A binder for this site on a Streptomyces DUF6461 domain-containing protein faces a chemically mixed surface. Leucine, alanine and proline side chains lie among charged and polar groups, so covering the greasy patches risks burying a polar atom with no partner. Structures and binding outcomes here all come from computed models and their interface scores, with nothing measured.

Target sequence: MTYMKGRTPCEFLARLGVTRYPDQEGLRGLSLTRWTDPLDIEDHWQFIGATQVLGRDGPWSLAVELNGWIGDSSKYMEPVPTATRALSHYQNASGRTSFNWWTDSELRTTFEWPRKRRGSTPGDLVEVMQRVGFDLSLQGQEVGQPGRLALAEELSGVRVTAELLANSSYACWPW

Starting design, a 67-residue minibinder: MSIEELADVATDYYEDKTKGKKPDKGFKIKIDKETKKATIEYNGNKIEFDLSNEYDQTSFLLHVYFF

In the starting model, the binder's second helix supplies most of the interface, from Glu54 to Phe66. Its first helix reaches target Arg28 through Asp12 and Asp16, and its N-terminal methionine lies against a target helix. All edits are to the binder. Each mutant is made from, and compared with, the working design, meaning the best so far.

The E54F/Y55M mutant ranks lower than the starting design. In the binder's second helix, Glu54 trades its salt bridge with target Arg159 for a phenyl contact. Met55 still reaches target Pro146 and Ala150, but gives up the tyrosine's contact with Leu149 and its hydrogen bond to Glu153. Methionine has neither the broad ring nor the hydroxyl, a plausible cause, though the edits cannot be separated.

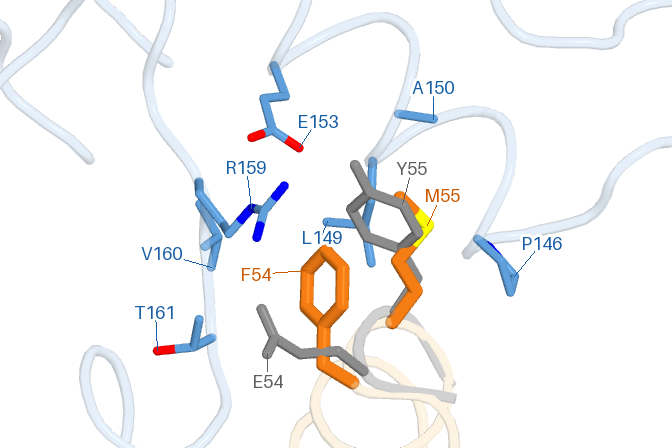
E54F/Y55M near target Pro146, Glu153 and Arg159, with old side chains in gray, new ones in orange and target residues in blue. Here and below, any dashes link polar atoms that lie close in one sampled model; the discussion ignores those that don't recur across predictions.

T58S leaves predicted binding about the same. Binder Thr58, in the same helix, rests against target Leu149, Val160 and Thr161 and hydrogen bonds to the backbone of Val160 and Ala162. Serine keeps the hydrogen bonds without the packing, suggesting that the threonine methyl is dispensable. Thr58 stays.

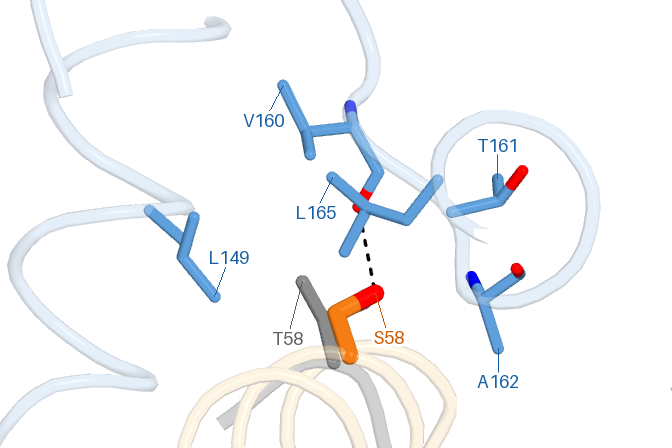
T58S beside target Leu149, Val160, Thr161 and Ala162.

With E41K/Y65F, the ranking holds roughly level. Binder position 41, on a strand, has no lasting target contact with either charge. Near the end of the second helix, Phe65 covers target Leu27, Arg28 and Ser31 just as tyrosine does. Neither edit is kept.

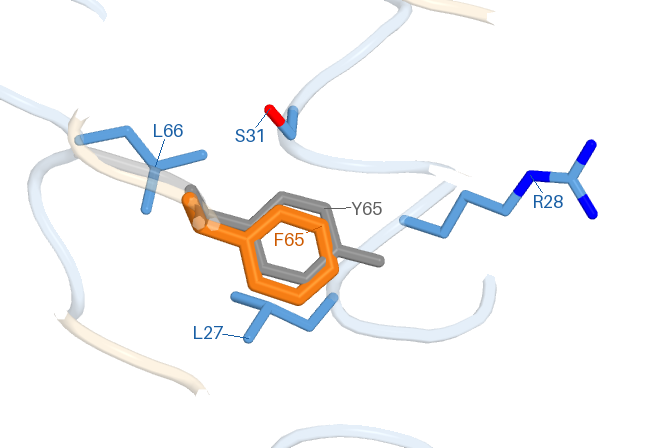
Y65F against target Leu27, Arg28 and Ser31.

T58H/Y65Q brings a large predicted loss. The mutant cannot be placed reliably on the target, so its contacts are unknown. Histidine may be too bulky where binder Thr58 approaches the target backbone, and glutamine removes the ring that covers target Leu27. Either could be responsible.

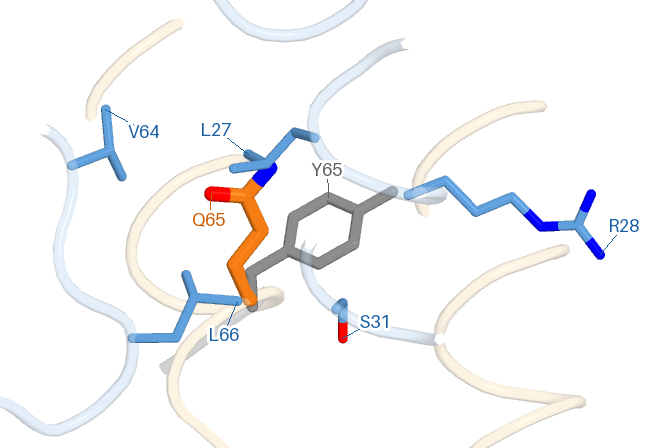
Y65Q laid onto the earlier design's pose, near target Leu27, Arg28 and Ser31.

Y65F alone scores about even with the working design. The ring again meets target Leu27, Arg28 and Ser31, and its backbone now hydrogen bonds to Ser31. The tyrosine hydroxyl therefore appears to add little. With no predicted gain, Tyr65 remains.

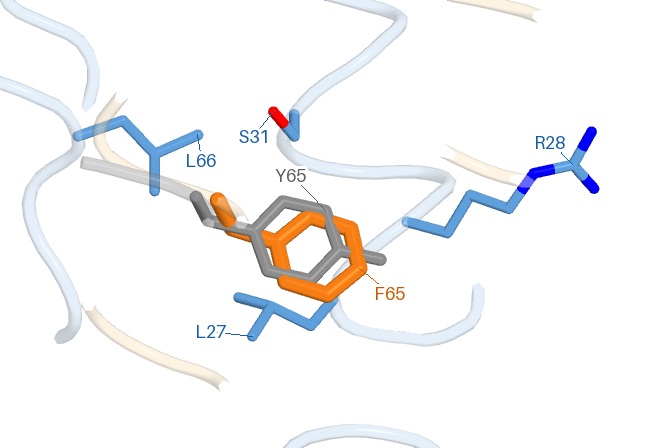
Y65F with target Leu27, Arg28, Ser31 and Leu66.

Y55E/H63S is predicted to weaken binding. Binder Glu55 abandons the tyrosine's seat on target Pro146, Leu149 and Ala150 and only grazes Arg159. A carboxylate suits that nonpolar patch poorly and could be repelled by target Glu153. Further along the helix, Ser63 keeps the histidine's hydrogen bond to target Gln145 but loses the one to Gln91. The whole pose shifts, and binder Ser59 also loses its hydrogen bond to Gln145. Both mutants lacking Tyr55 fare worse, although each carries a second edit.

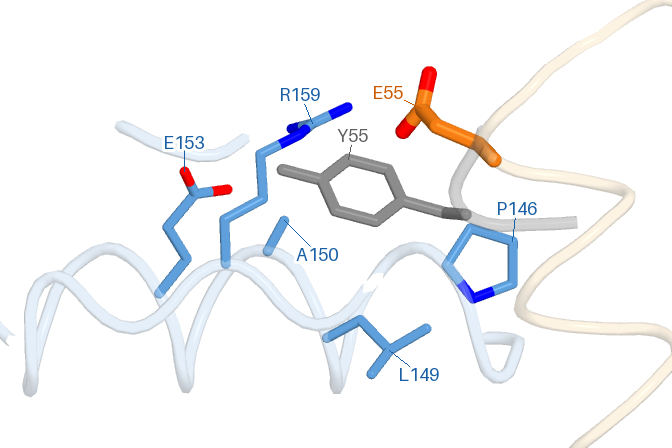
Y55E near target Pro146, Leu149, Ala150, Glu153 and Arg159.

N45S makes no appreciable difference to the ranking and is set aside. Binder Asn45, on the third strand, only brushes target Ala93 and Ser94, and the shorter serine has no steady contact. A hydrogen bond from binder Tyr13 to target Ser31 appears, as it does with T58S and Y65F alone, so it probably reflects small variations in the model.

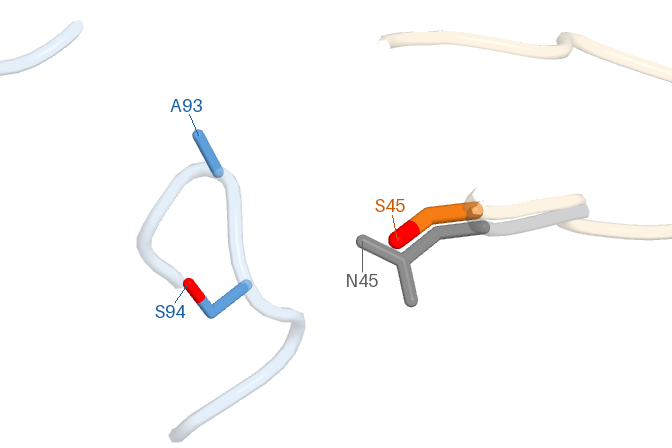
N45S beside target Ala93 and Ser94.

The M1I mutant is expected to be a weaker binder. The binder's terminal methionine lies along target Ala162, Glu163 and Ala166, whereas isoleucine makes only glancing contact with Ala162 and Glu163. Both side chains are hydrophobic, so shape is the likely issue: a long, flexible chain can follow a helix surface that a shorter, branched one misses.

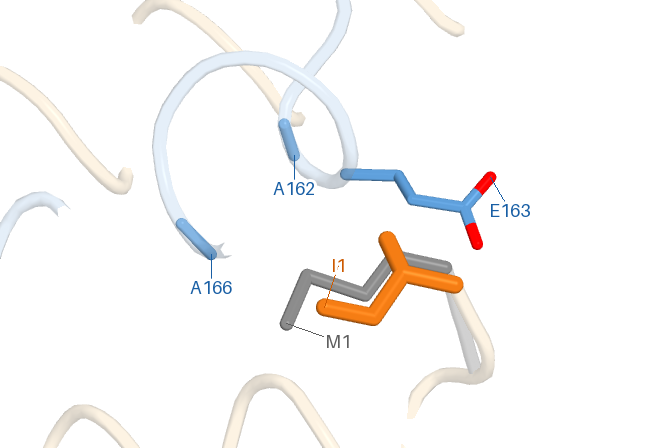
M1I next to target Ala162, Glu163 and Ala166.

E54L/F66N scores above the starting design and becomes the working design. Binder Leu54 replaces the salt bridge to target Arg159 with packing against Arg159 and Thr161, so that charge pair is not required. At the helix's far end, Phe66 lay against target Asn92 and Ala93. Binder Asn66 turns instead to target Leu66 and Asn67, hydrogen bonding to the Asn67 backbone. A small amide is a reasonable partner for a loop's exposed peptide groups, but the gain belongs to the pair.

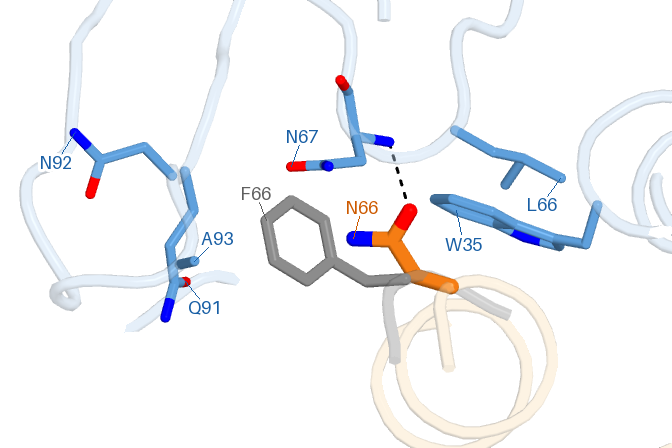
F66N among target Leu66, Asn67, Asn92 and Ala93.

Y13M/L61P ranks far lower than the new working design. In the binder's first helix, Tyr13 contacts target Ser31 and Leu32 and hydrogen bonds to Ser31, while Met13 moves to Leu27. Binder Leu61 spans target Leu27 and Ala162, but proline scarcely reaches Leu27, and binder Ser59 loses its hold on target Gln145. Lacking a backbone NH, proline may distort the main binding helix as well as remove packing.

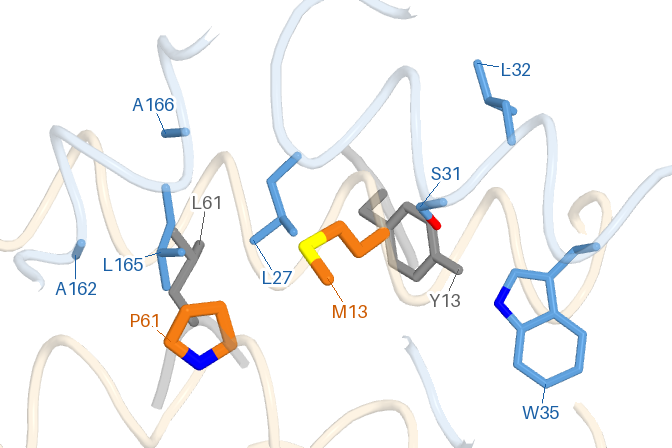
Y13M/L61P with target Leu27, Ser31, Leu32 and Ala162.

For L54H/L61T, the result is a predicted loss. Binder His54 retains the leucine's contacts with target Arg159 and Thr161. Binder Thr61 keeps target Ala162 but no longer reaches Leu27. The shorter, more polar residue at 61 is the likelier cause, though histidine could contribute.

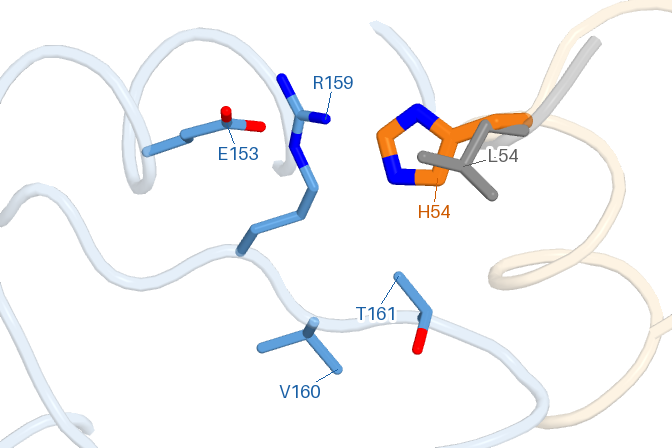
L54H beside target Arg159 and Thr161.

Y13M by itself is predicted to strengthen binding and joins E54L/F66N in the working design. Binder Met13 gives up the hydrogen bond to target Ser31 and the contact with Leu32, settling against Leu27, Arg28 and Ser31. Nearby, binder Asp12 and Asp16 gain contacts with target Arg28 and Leu32, respectively. A flexible nonpolar chain may let the first helix sit more snugly. This result also points to proline as the source of the large loss in Y13M/L61P.

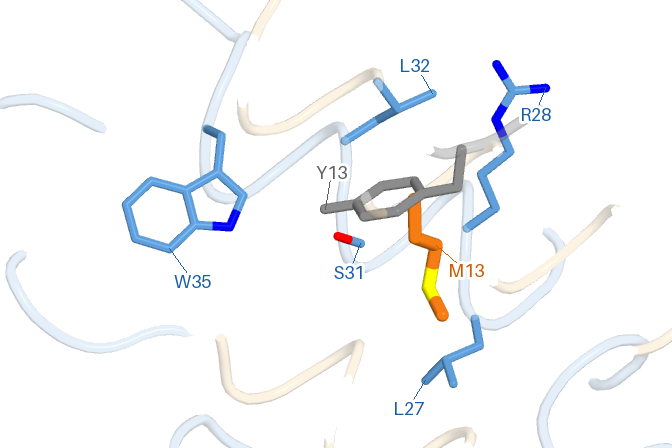
Y13M against target Leu27, Arg28, Ser31 and Leu32.

D56F/L62H scores far below the working design, and no dependable binding pose emerges. Binder Asp56 only skims target Pro146, whereas Leu62 nestles against the target's Met1 and Leu165. A polar imidazole probably fits that hydrophobic spot badly, but the added bulk of Phe56 cannot be excluded.

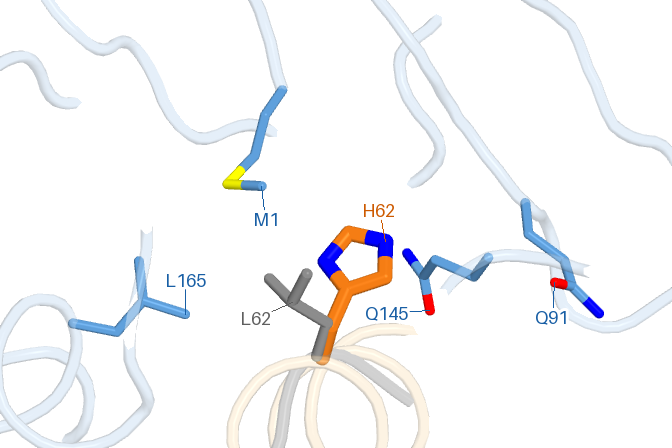
L62H laid onto the earlier design's pose, near target Met1, Gln145 and Leu165.

Q57Y/L61Q is expected to be a much weaker binder, again with no trustworthy placement. Binder Gln57 has only marginal contact with target Ala162, and the effect of a ring there is unresolved. Gln61 would put an amide where leucine meets nonpolar target Leu27 and Ala162. Proline, threonine and glutamine at 61 all accompany losses, consistent with a need for an aliphatic side chain that suits a helix.

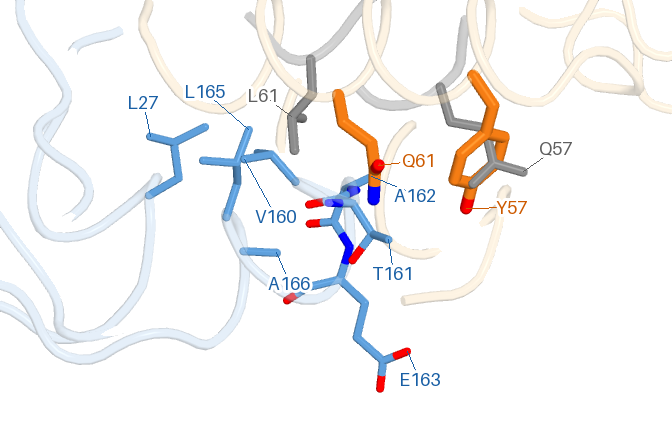
Q57Y/L61Q laid onto the earlier design's pose, near target Leu27, Ala162 and Leu165.

T58A/F60L gives a predicted gain, and both edits are carried forward. Binder Ala58 still contacts target Val160 and Thr161 but loses Leu149 and the threonine's backbone hydrogen bonds. Position 60 has no steady target contact as either residue. Elsewhere, binder Phe27 reaches target Ala93 and binder Asn66 regains packing against target Asn67, while binder Leu61 slips off target Leu27. These contacts do not clearly explain the gain. Alanine's preference for helices may help, as might changed packing within the binder.

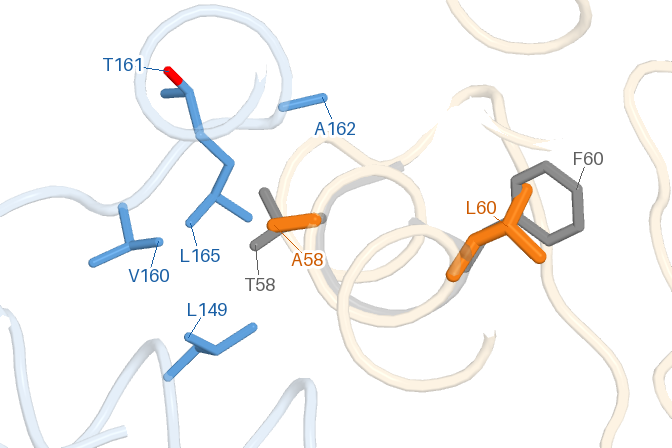
T58A/F60L with target Leu149, Val160, Thr161 and Ala162.

The best design overall is Y13M/E54L/T58A/F60L/F66N, which ranks far higher than the start and has a confidently predicted interface.

Final design: MSIEELADVATDMYEDKTKGKKPDKGFKIKIDKETKKATIEYNGNKIEFDLSNLYDQASLLLHVYNF

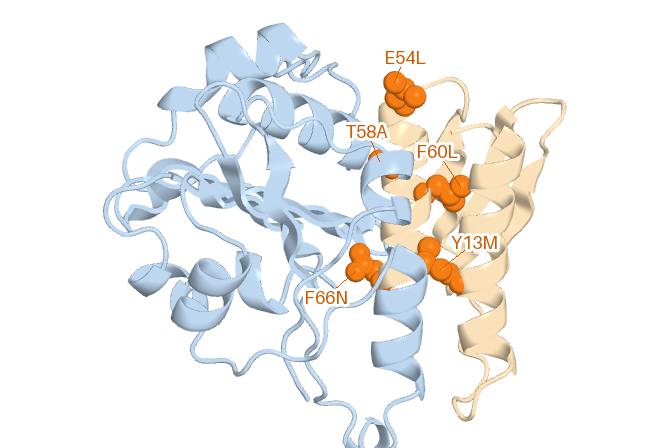
The whole final complex, with the target in pale blue, the binder in pale orange and side chains that differ from the start as orange spheres.

The predictions favor an intact second helix with leucines at binder positions 61 and 62, facing target Ala162, Leu165 and Met1. They favor keeping Tyr55, whose ring covers target Pro146, Leu149 and Ala150 while its hydroxyl meets Glu153. Position 65 takes either tyrosine or phenylalanine against target Leu27 and Ser31. Position 58 accepts small residues and does not appear to need a hydroxyl. Binder Ser59 and His63 supply hydrogen bonds to target Gln145 and Gln91, although their value is not tested alone.

Around this core, the clearest single-edit preferences are for methionine at binder positions 1 and 13, with Asp12 and Asp16 remaining paired with target Arg28. Leu54 with Asn66, and Ala58 with Leu60, are favored as pairs. The models argue against proline at 61 and isoleucine at 1. On the less certain evidence of double mutants, they also disfavor polar residues at 61 or 62, a bulky residue at 58, and removing the ring at 55 or 65.